# Designing a nanobody against an ECF sigma factor from Eubacterium

Target, an RNA polymerase sigma-70 factor of the ECF subfamily from Eubacterium (possibly one domain of it): MADLNLVVRSRQGDREAFSQLYLEYKDSLYRYAWYKIGDPDYAMDAVSDTMLAALEQIGKLKNPKAFSTYLFRIHAASCSHYVKDVIKAKESEDLSEVESGLSANDGDFKALELREALAILNDVEKDIVLLSVSGFNSKEIAKVTGYTSGATRSKLSRALAKMRDFLEGKYEKQ

Starting binder, a 114-residue nanobody (VHH): DVQLQESGGGLVQAGGSLRLSCAASGSLLKMDILGWWRQAPGKEREFVARIDLQLIPLLADSVKGRFTISIDSAENTLALQMNRLKPEDTAVYYCFAEGRNSYWGQGTQVTVSS

Structure prediction before any mutation:
């Protein structure tokens, strides 16, 4: 997943190597944040916070092969912070305004339905699905979330089944 | 921005099989929704199959058990394996991809003779 040469150089203070790691991960970090948080600006803020925290702490990363799980552990924490901010903002506002902030492309009902399907999952299930989308296998997801590999596979399978059942209901013809 | 090109269409006898392929100019793995729609003459375009987040395949009821959708990440292609084809499967098949924007291919003709 990560270019090990870039990780080693980044640990040694090579800012250009770290910038290349950012370019490799930026899209997957943003996709994760967008589906988790539901706000484009907070999603970009979470990506920025993650990369800053990763840069500050990369010198402590002992195994370069663990960079992807290290990065996404930081990212899950950053996103959870902004989820709390979105929840607090909604508690201060009438809930009737919530859906207006989803996307500039809200006319594409397929993407909206997909986000609705993710919303039926609890936080742990959502994290497991989004990490799987980001290319992590069950062992790597277990490292990020703290569950065993077996529990992670079981939770992923059930979460995907819940989402599929929801989405099939949207496309069912009567 | 993203260009989609279908291939693999053609004429086949009922009961036969075809495999459609869709090549993309950009990474299909960055798309949230990938799929196939079809349009028969004089009818509206209809859903056939899609994969959401590269993880959740969904198929129309009319093709369940006969069609399989898959992604080949190494070739950057989306595939539709069509088995036990019926004359009512005759249509132009369109590749579809959606991320921040939506993209359609130009279509490939599938004709199933009785």
């Amino acid at each position: 997943m990560a270019d090990l040469n870039l990780v080693v150089r980044s640990r040694q203070g090579d800012r250009e190597a770290f910038s290349q790691l950012y370019l490799e991960y930026k899209d997957s970090l943003y996709r994760y944040a967008w589906y988790k948080i539901g706000d484009p600006d907070y999603a970009m803020d979470a990506v920025s916070d993650t990369m800053l925290a990763a840069l500050e702490q990369i010198g402590k990363l002992k195994n370069p092969k663990a960079f992807s799980t290290y990065l996404f552990r930081i990212h899950a924490a950053s996103c959870s912070h902004y989820v709390k901010d979105v929840i607090k903002a909604k508690e201060s506002e009438d809930l009737s305004e919530v859906e207006s902030g989803l996307s500039a492309n809200d006319g594409d009902f397929k993407a909206l339905e997909l986000r609705e399907a993710l919303a039926i999952l609890n936080d742990v299930e959502k994290d497991i699905v989004l990490l799987s989308v980001s290319g992590f296998n069950s062992k790597e997801i277990a490292k990020v979330t703290g569950y065993t590999s077996g529990a992670t596979r079981s939770k992923l399978s059930r979460a995907l089944a819940k989402m599929r059942d929801f989405l099939e209901g949207k496309y069912e013809k009567q | 921005d993203v260009q989609l090109q279908e291939s693999g269409g053609g004429l086949v006898q009922a009961g036969g099989s075809l495999r459609l392929s869709c090549a993309a100019s950009g990474s299909l793995l960055k798309m949230d929704i990938l799929g196939w729609w079809r349009q028969a003459p004089g009818k509206e375009r209809e859903f056939v199959a899609r994969i959401d987040l590269q993880l959740i395949p969904l198929l129309a009821d009319s093709v369940k058990g006969r069609f399989t959708i898959s992604i080949d990440s190494a070739e950057n292609t989306l595939a539709l394996q069509m088995n036990r084809l019926k004359p009512e499967d005759t249509a132009v098949y369109y590749c579809f991809a959606e991320g921040r924007n939506s993209y359609w291919g130009q279509g490939t003709q599938v004709t199933v003779s009785s």

Residues are numbered sequentially along each chain, not by an antibody scheme. All structures and binding effects here are model predictions, and none is an experimental result.

The site is largely helical. It includes a hydrophobic surface formed by target Leu114, Val133, Leu160, Met163 and Leu167, along with polar and charged residues such as Asp27, Arg31, Tyr35, Lys110, Arg164, Glu168 and Tyr171. In the starting design, the nanobody's CDR1 reaches target Asp27, Arg31 and Tyr35, its CDR2 lies along the hydrophobic surface, and its CDR3 meets target Lys110 and Ala111.

Each trial is compared with the baseline, the best design up to that point, beginning with the starting nanobody. Every change is in the binder.

## 1. p.Leu53Val

The CDR2 change p.Leu53Val is computed to be strongly unfavorable. In the baseline, Leu53 rests against target Leu114 and Val133. With valine, the model cannot place the nanobody reliably. Valine is still hydrophobic, but it is shorter and branches next to the backbone, so it probably cannot reach both partners. The baseline stays.

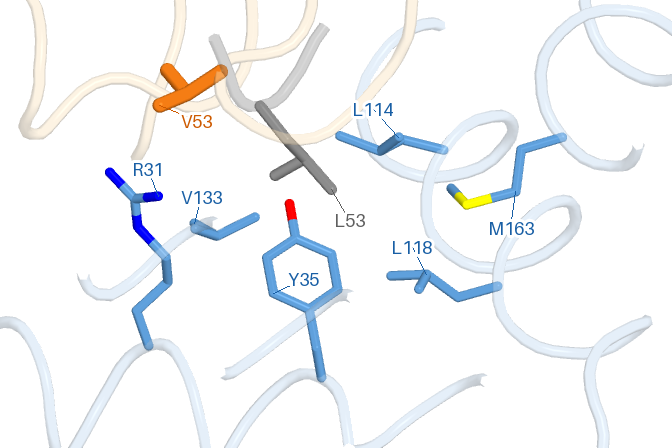
p.Leu53Val laid onto the baseline pose near target Tyr35, Leu114 and Val133, with the old side chain gray, the new one orange and target residues blue. Only one of the repeated predictions is pictured each time, with dashes for its possible hydrogen bonds; the description keeps to bonds found in a majority of the models.

## 2. p.Asp32Leu

In CDR1, p.Asp32Leu is predicted to impair binding severely. Asp32 forms a salt bridge with target Arg31, and it both hydrogen-bonds to and lies against target Tyr35. The leucine variant has no dependable bound arrangement. Leucine is similar in shape to aspartate but has neither charge nor a side-chain acceptor, which suggests that this spot depends on polar pairing. The change is dropped.

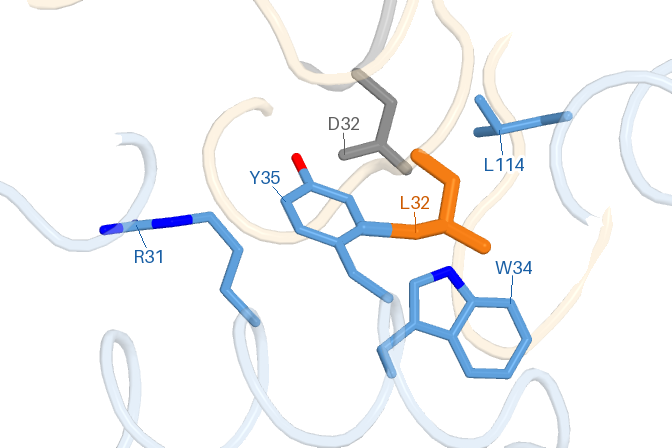
p.Asp32Leu with target Arg31, Trp34, Tyr35 and Leu114.

## 3. p.Leu55Ile/p.Leu58Tyr

The CDR2 pair p.Leu55Ile/p.Leu58Tyr scores about level with the baseline. Leu55 touches target Leu160, and Ile55 keeps that contact while also reaching target Val133. Tyr58 retains the leucine's contacts with target Arg164, Leu167 and Glu168, and its ring extends to target Tyr171.

The wider contact brings no predicted gain. Both changes may be neutral, or one may offset the other. Neither is carried forward from this trial.

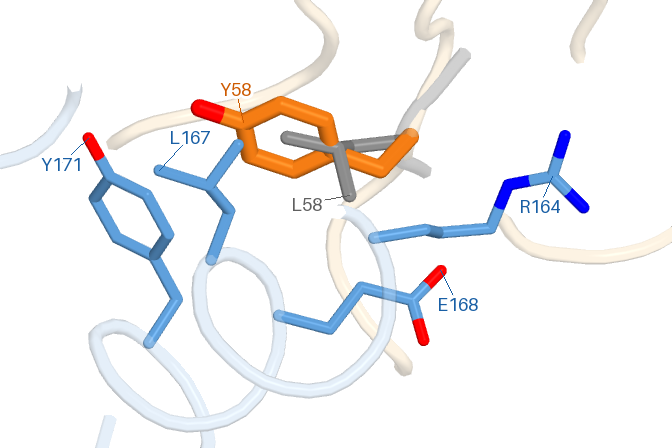
p.Leu58Tyr with target Arg164, Leu167, Glu168 and Tyr171.

## 4. p.Arg50Gly

With p.Arg50Gly in CDR2, the design scores far below the baseline. Arg50 lies against target Tyr171 and forms a hydrogen bond with it. Glycine removes the side chain altogether, and the prediction no longer settles on a convincing complex. Losing both the long aliphatic stem and its polar tip probably leaves this part of the interface unsupported, and glycine may also loosen the backbone. Arg50 stays.

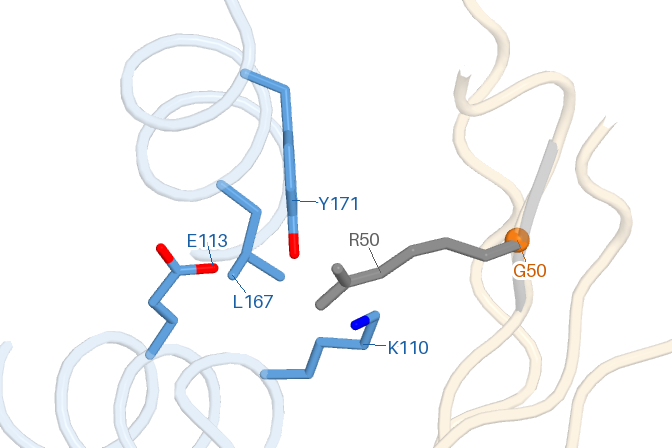
p.Arg50Gly laid onto the baseline pose beside target Lys110, Glu113, Leu167 and Tyr171.

## 5. p.Phe96Trp

The CDR3 change p.Phe96Trp is predicted to destabilize the complex greatly. Phe96 sits against target Lys110, whose methylene chain offers a good surface for an aromatic ring. With tryptophan, the binding geometry becomes uncertain. Binder Ile33 and Trp37 also touch this lysine, so there may be no room for a larger ring system. The baseline is unchanged.

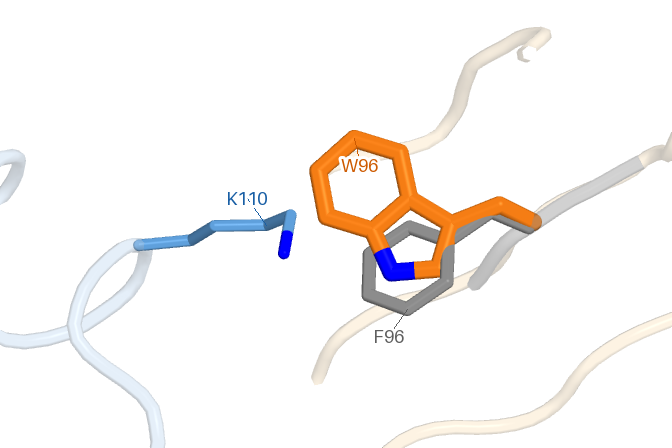
p.Phe96Trp laid onto the baseline pose next to target Lys110.

## 6. p.Leu55Ile/p.Glu98Leu

Together, p.Leu55Ile/p.Glu98Leu are expected to enhance affinity. In CDR2, Ile55 again adds target Val133 to the contact with Leu160. In CDR3, Glu98 gives up a hydrogen bond to the backbone of target Ala111, and Leu98 instead settles against target Gly107, Lys110 and Ala111.

Glycine, alanine and the stem of a lysine make a shallow, largely nonpolar surface, which plausibly suits leucine better than a carboxylate that is costly to desolvate. Neither change is tested alone, however, so the gain belongs to the pair. Both enter the baseline.

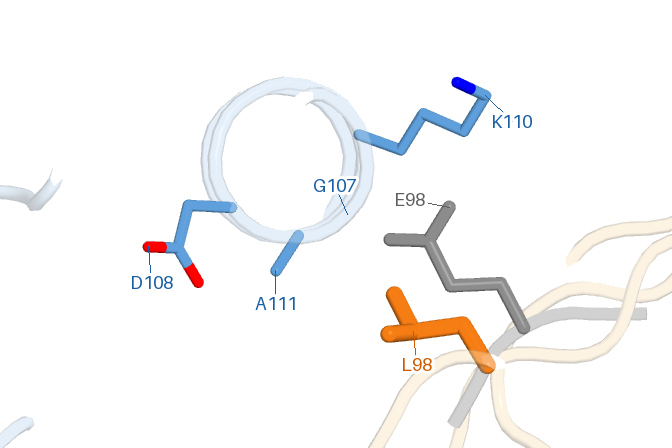
p.Glu98Leu with target Gly107, Asp108, Lys110 and Ala111.

## 7. p.Leu58Ile

In CDR2, p.Leu58Ile is predicted to improve binding. In the current baseline, Leu58 contacts target Arg164 and Leu167, whereas Ile58 contacts target Leu167 and Glu168. The side chain keeps its size and hydrophobicity, but its branch moves and its contacts shift along the target helix.

The bulkier tyrosine gives no gain in trial 3, in a different background, so shape may count for more here than area covered. Ile58 is carried forward.

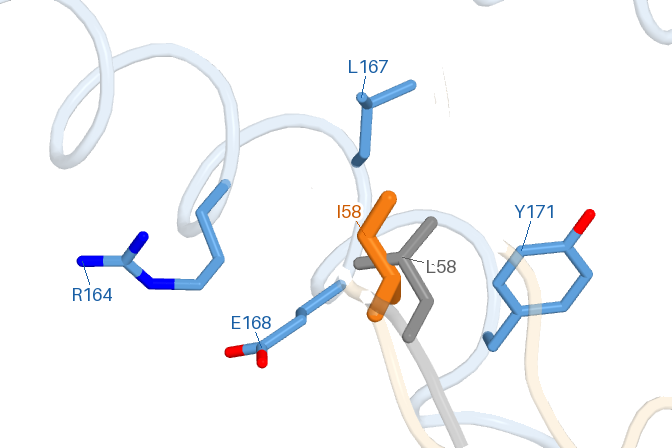
p.Leu58Ile with target Arg164, Leu167, Glu168 and Tyr171.

## 8. p.Arg100Ile/p.Ser102Gly

The CDR3 pair p.Arg100Ile/p.Ser102Gly is computed to be highly unfavorable. Arg100 only grazes target Asp27, and Ser102 only grazes target Gly107. Neither replacement keeps a consistent contact with the target.

Such marginal contacts do not explain so large a drop. Losing a positive charge near target Asp27 could contribute, as could extra loop flexibility from glycine, but the two effects cannot be separated. Both changes are dropped.

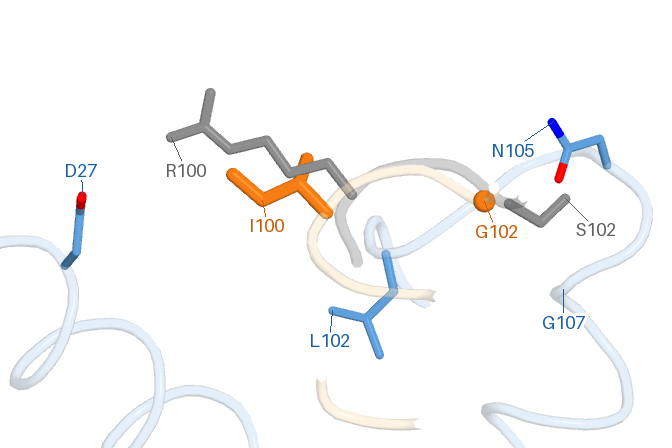
p.Arg100Ile/p.Ser102Gly with target Asp27, Leu102, Asn105 and Gly107.

## 9. p.Ile56Leu

The design with p.Ile56Leu in CDR2 scores above the baseline. Both isomers lie against target Leu160, Met163 and Arg164. Elsewhere, binder Asp52 loses a contact with target Leu167.

The contacts alone do not account for the gain. Leucine branches farther from the backbone and may fit the same nonpolar surface with less strain. This is the reverse of the swap in trial 7, so the preferred isomer depends on position. Leu56 joins the baseline.

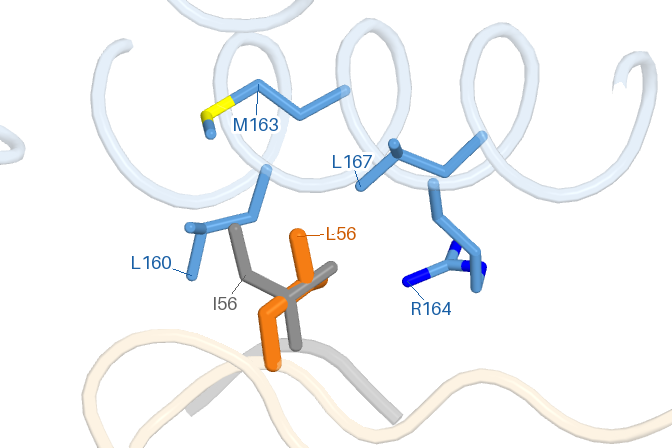
p.Ile56Leu with target Leu160, Met163, Arg164 and Leu167.

## 10. p.Asp52Asn

The CDR2 change p.Asp52Asn is expected to reduce affinity. Asparagine touches target Leu114 just as aspartate does, and the differences appear elsewhere. Binder Arg50 loses its hydrogen bond to target Tyr171, framework Phe47 loses contact with the same tyrosine, and binder Leu56 comes off target Leu160. Binder Ile58 picks up target Arg164, while framework Lys64 comes close to the like-charged target Lys170.

The carboxylate may therefore help organize CDR2 and its neighbors, a role that a neutral amide fills less well. Asp52 stays.

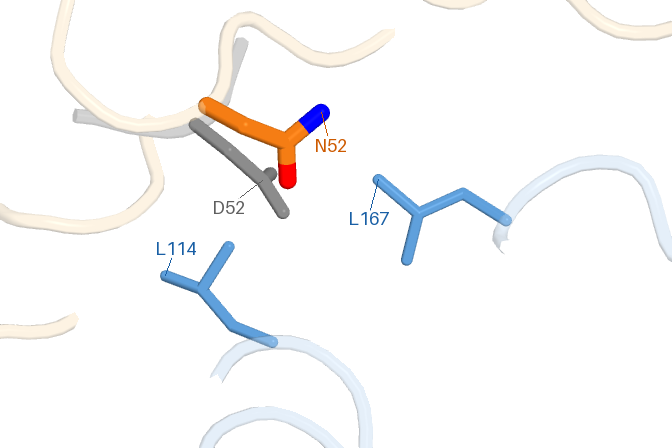
p.Asp52Asn with target Leu114 and Leu167.

## 11. p.Leu59Phe/p.Ser102Ile

Combining p.Leu59Phe/p.Ser102Ile is predicted to impair binding substantially. In CDR2, Leu59 has only a faint contact with target Glu168, while Phe59 makes a backbone hydrogen bond to it. In CDR3, Ile102 rests on target Gly107, which serine only brushes.

Despite these closer contacts, binder Asp61 now approaches target Glu172. Repulsion between the two acids could contribute to the loss, though it may not explain its size, and neither change can be singled out. The baseline holds.

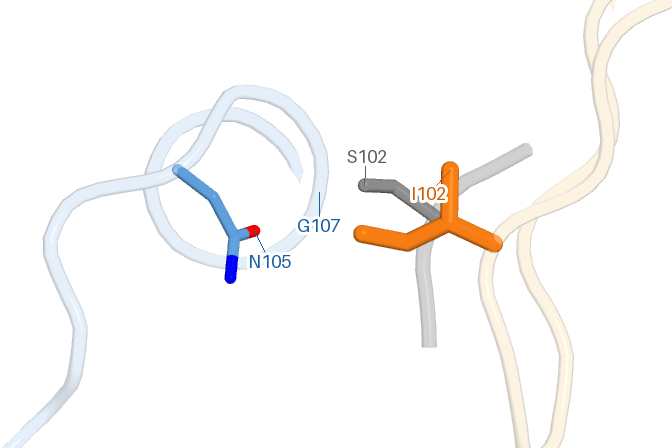
p.Ser102Ile with target Asn105 and Gly107.

## 12. p.Ile33Met/p.Leu53Ser

The pair p.Ile33Met/p.Leu53Ser is computed to be very unfavorable. In the baseline, Ile33 of CDR1 contacts target Lys110 and Leu114, and Leu53 of CDR2 contacts target Tyr35, Leu114 and Val133. The variant yields no trustworthy docked structure.

Serine is small and polar, and methionine is more flexible than isoleucine, so both changes could loosen the packing around target Leu114. The result agrees with trial 1, where position 53 is also shortened, but does not isolate either change. Neither is kept.

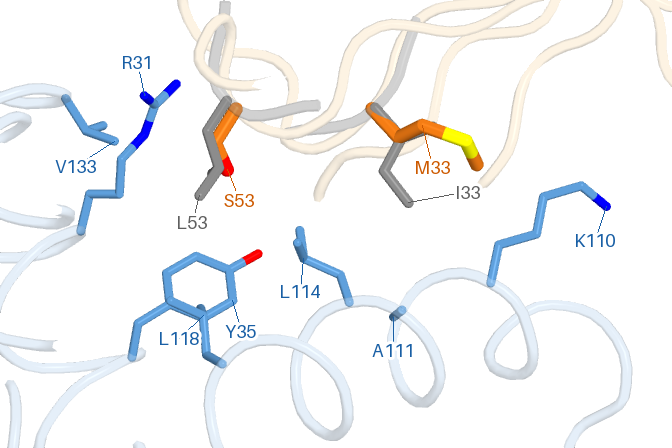
p.Ile33Met/p.Leu53Ser laid onto the baseline pose near target Tyr35, Lys110, Leu114 and Val133.

## 13. p.Gln54Asn

In CDR2, p.Gln54Asn leaves predicted binding essentially unchanged. Gln54 hydrogen-bonds to target Arg31, while the shorter asparagine hardly reaches it. That bond appears to contribute little, perhaps because binder Asp32 already pairs with the arginine. With no gain, the baseline keeps Gln54.

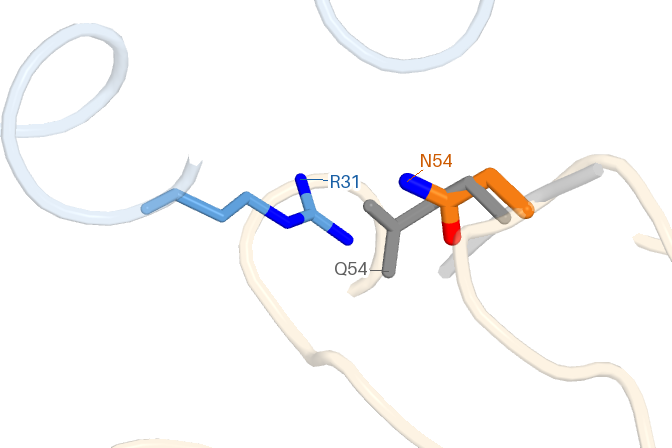
p.Gln54Asn beside target Arg31.

## 14. p.Gln54Leu/p.Phe96Val

The design carrying p.Gln54Leu/p.Phe96Val scores far below the baseline. In CDR2, Leu54 trades the hydrogen bond to target Arg31 for glancing contacts with target Arg31 and Val133. In CDR3, Val96 has no lasting target contact, where phenylalanine lies on target Lys110.

The disruption spreads: binder Trp37 loses target Lys110, binder Leu98 loses target Ala111, and binder Arg50 loses the salt bridge it makes with target Glu113 in this baseline. Binder Asp61 also nears target Glu172. Since trial 13 tolerates the loss of the glutamine's bond, the missing ring is a plausible cause, but leucine at position 54 may also be harmful. Both changes are dropped.

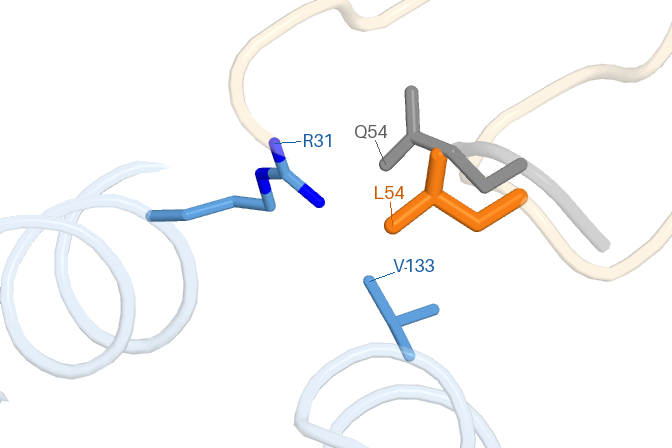
p.Gln54Leu with target Arg31 and Val133.

## 15. p.Ile33Leu

The CDR1 change p.Ile33Leu is predicted to destabilize the complex. Ile33 spans target Lys110 and Leu114, but Leu33 touches only Lys110. Binder Ile58 gains a contact with target Arg164, which does not make up the difference. Isoleucine's branch near the backbone probably supplies the hydrophobic contact with target Leu114. Ile33 stays.

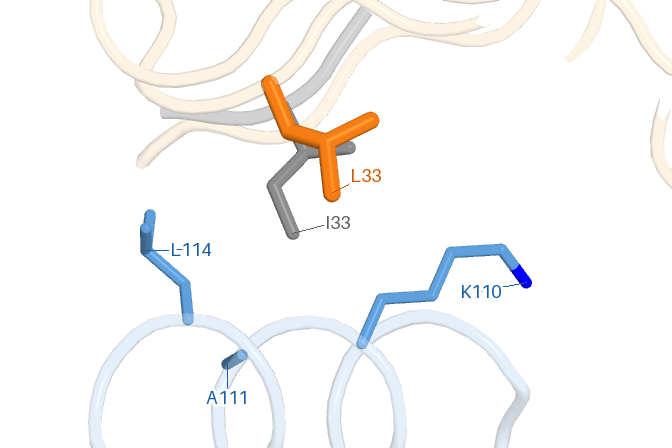
p.Ile33Leu with target Lys110, Ala111 and Leu114.

## The best design

The best design is the baseline set in trial 9, which carries p.Leu55Ile/p.Ile56Leu/p.Leu58Ile/p.Glu98Leu. It scores far above the starting nanobody, and its interface is modelled with confidence.

Final sequence: DVQLQESGGGLVQAGGSLRLSCAASGSLLKMDILGWWRQAPGKEREFVARIDLQILPILADSVKGRFTISIDSAENTLALQMNRLKPEDTAVYYCFALGRNSYWGQGTQVTVSS

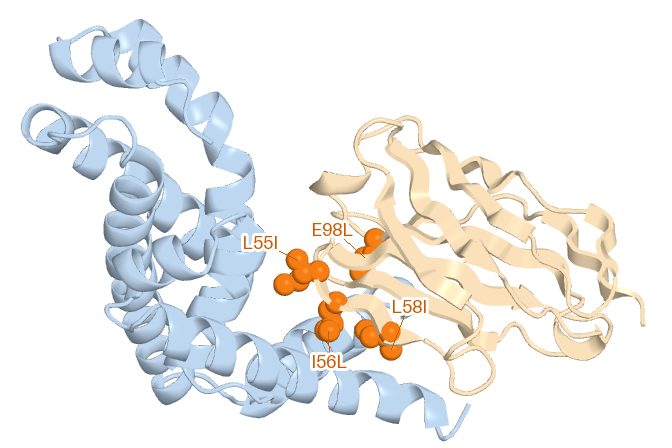
The whole final complex, with the target pale blue, the binder pale orange and the side chains that differ from the start shown as orange spheres.

## What this target wants from a binder

The predictions favor a closely fitted aliphatic CDR2. Binder Leu53 covers target Tyr35, Leu114 and Val133, and needs its full length. Binder Ile55 meets target Val133 and Leu160, Leu56 lies on target Leu160, Met163 and Arg164, and Ile58 lies on target Leu167 and Glu168. Isomers are not interchangeable: leucine is preferred at 56, and isoleucine at 58 and at 33 in CDR1.

Around target Lys110, the predictions favor a nonpolar cluster of binder Ile33, Trp37, Phe96 and Leu98, with a ring of phenylalanine's size at 96. The evidence for Leu98 and Ile55 is joint.

Among polar residues, they favor binder Asp32 against target Arg31 and Tyr35, binder Arg50 against target Glu113 and Tyr171, and an acid at binder position 52. Salt bridges from binder Lys30 to target Asp27 and from binder Lys64 to target Glu168 are present in both the starting and final designs but are untested. Position 54 accepts either glutamine or asparagine.

The predictions argue against shortening position 53, enlarging the ring at 96, and removing the charged side chains at 32, 50 or 52. They also suggest caution with changes that bring like charges together, and with lightly engaged positions such as 59, 100 and 102, where paired changes are computed to be very costly even when they add contacts.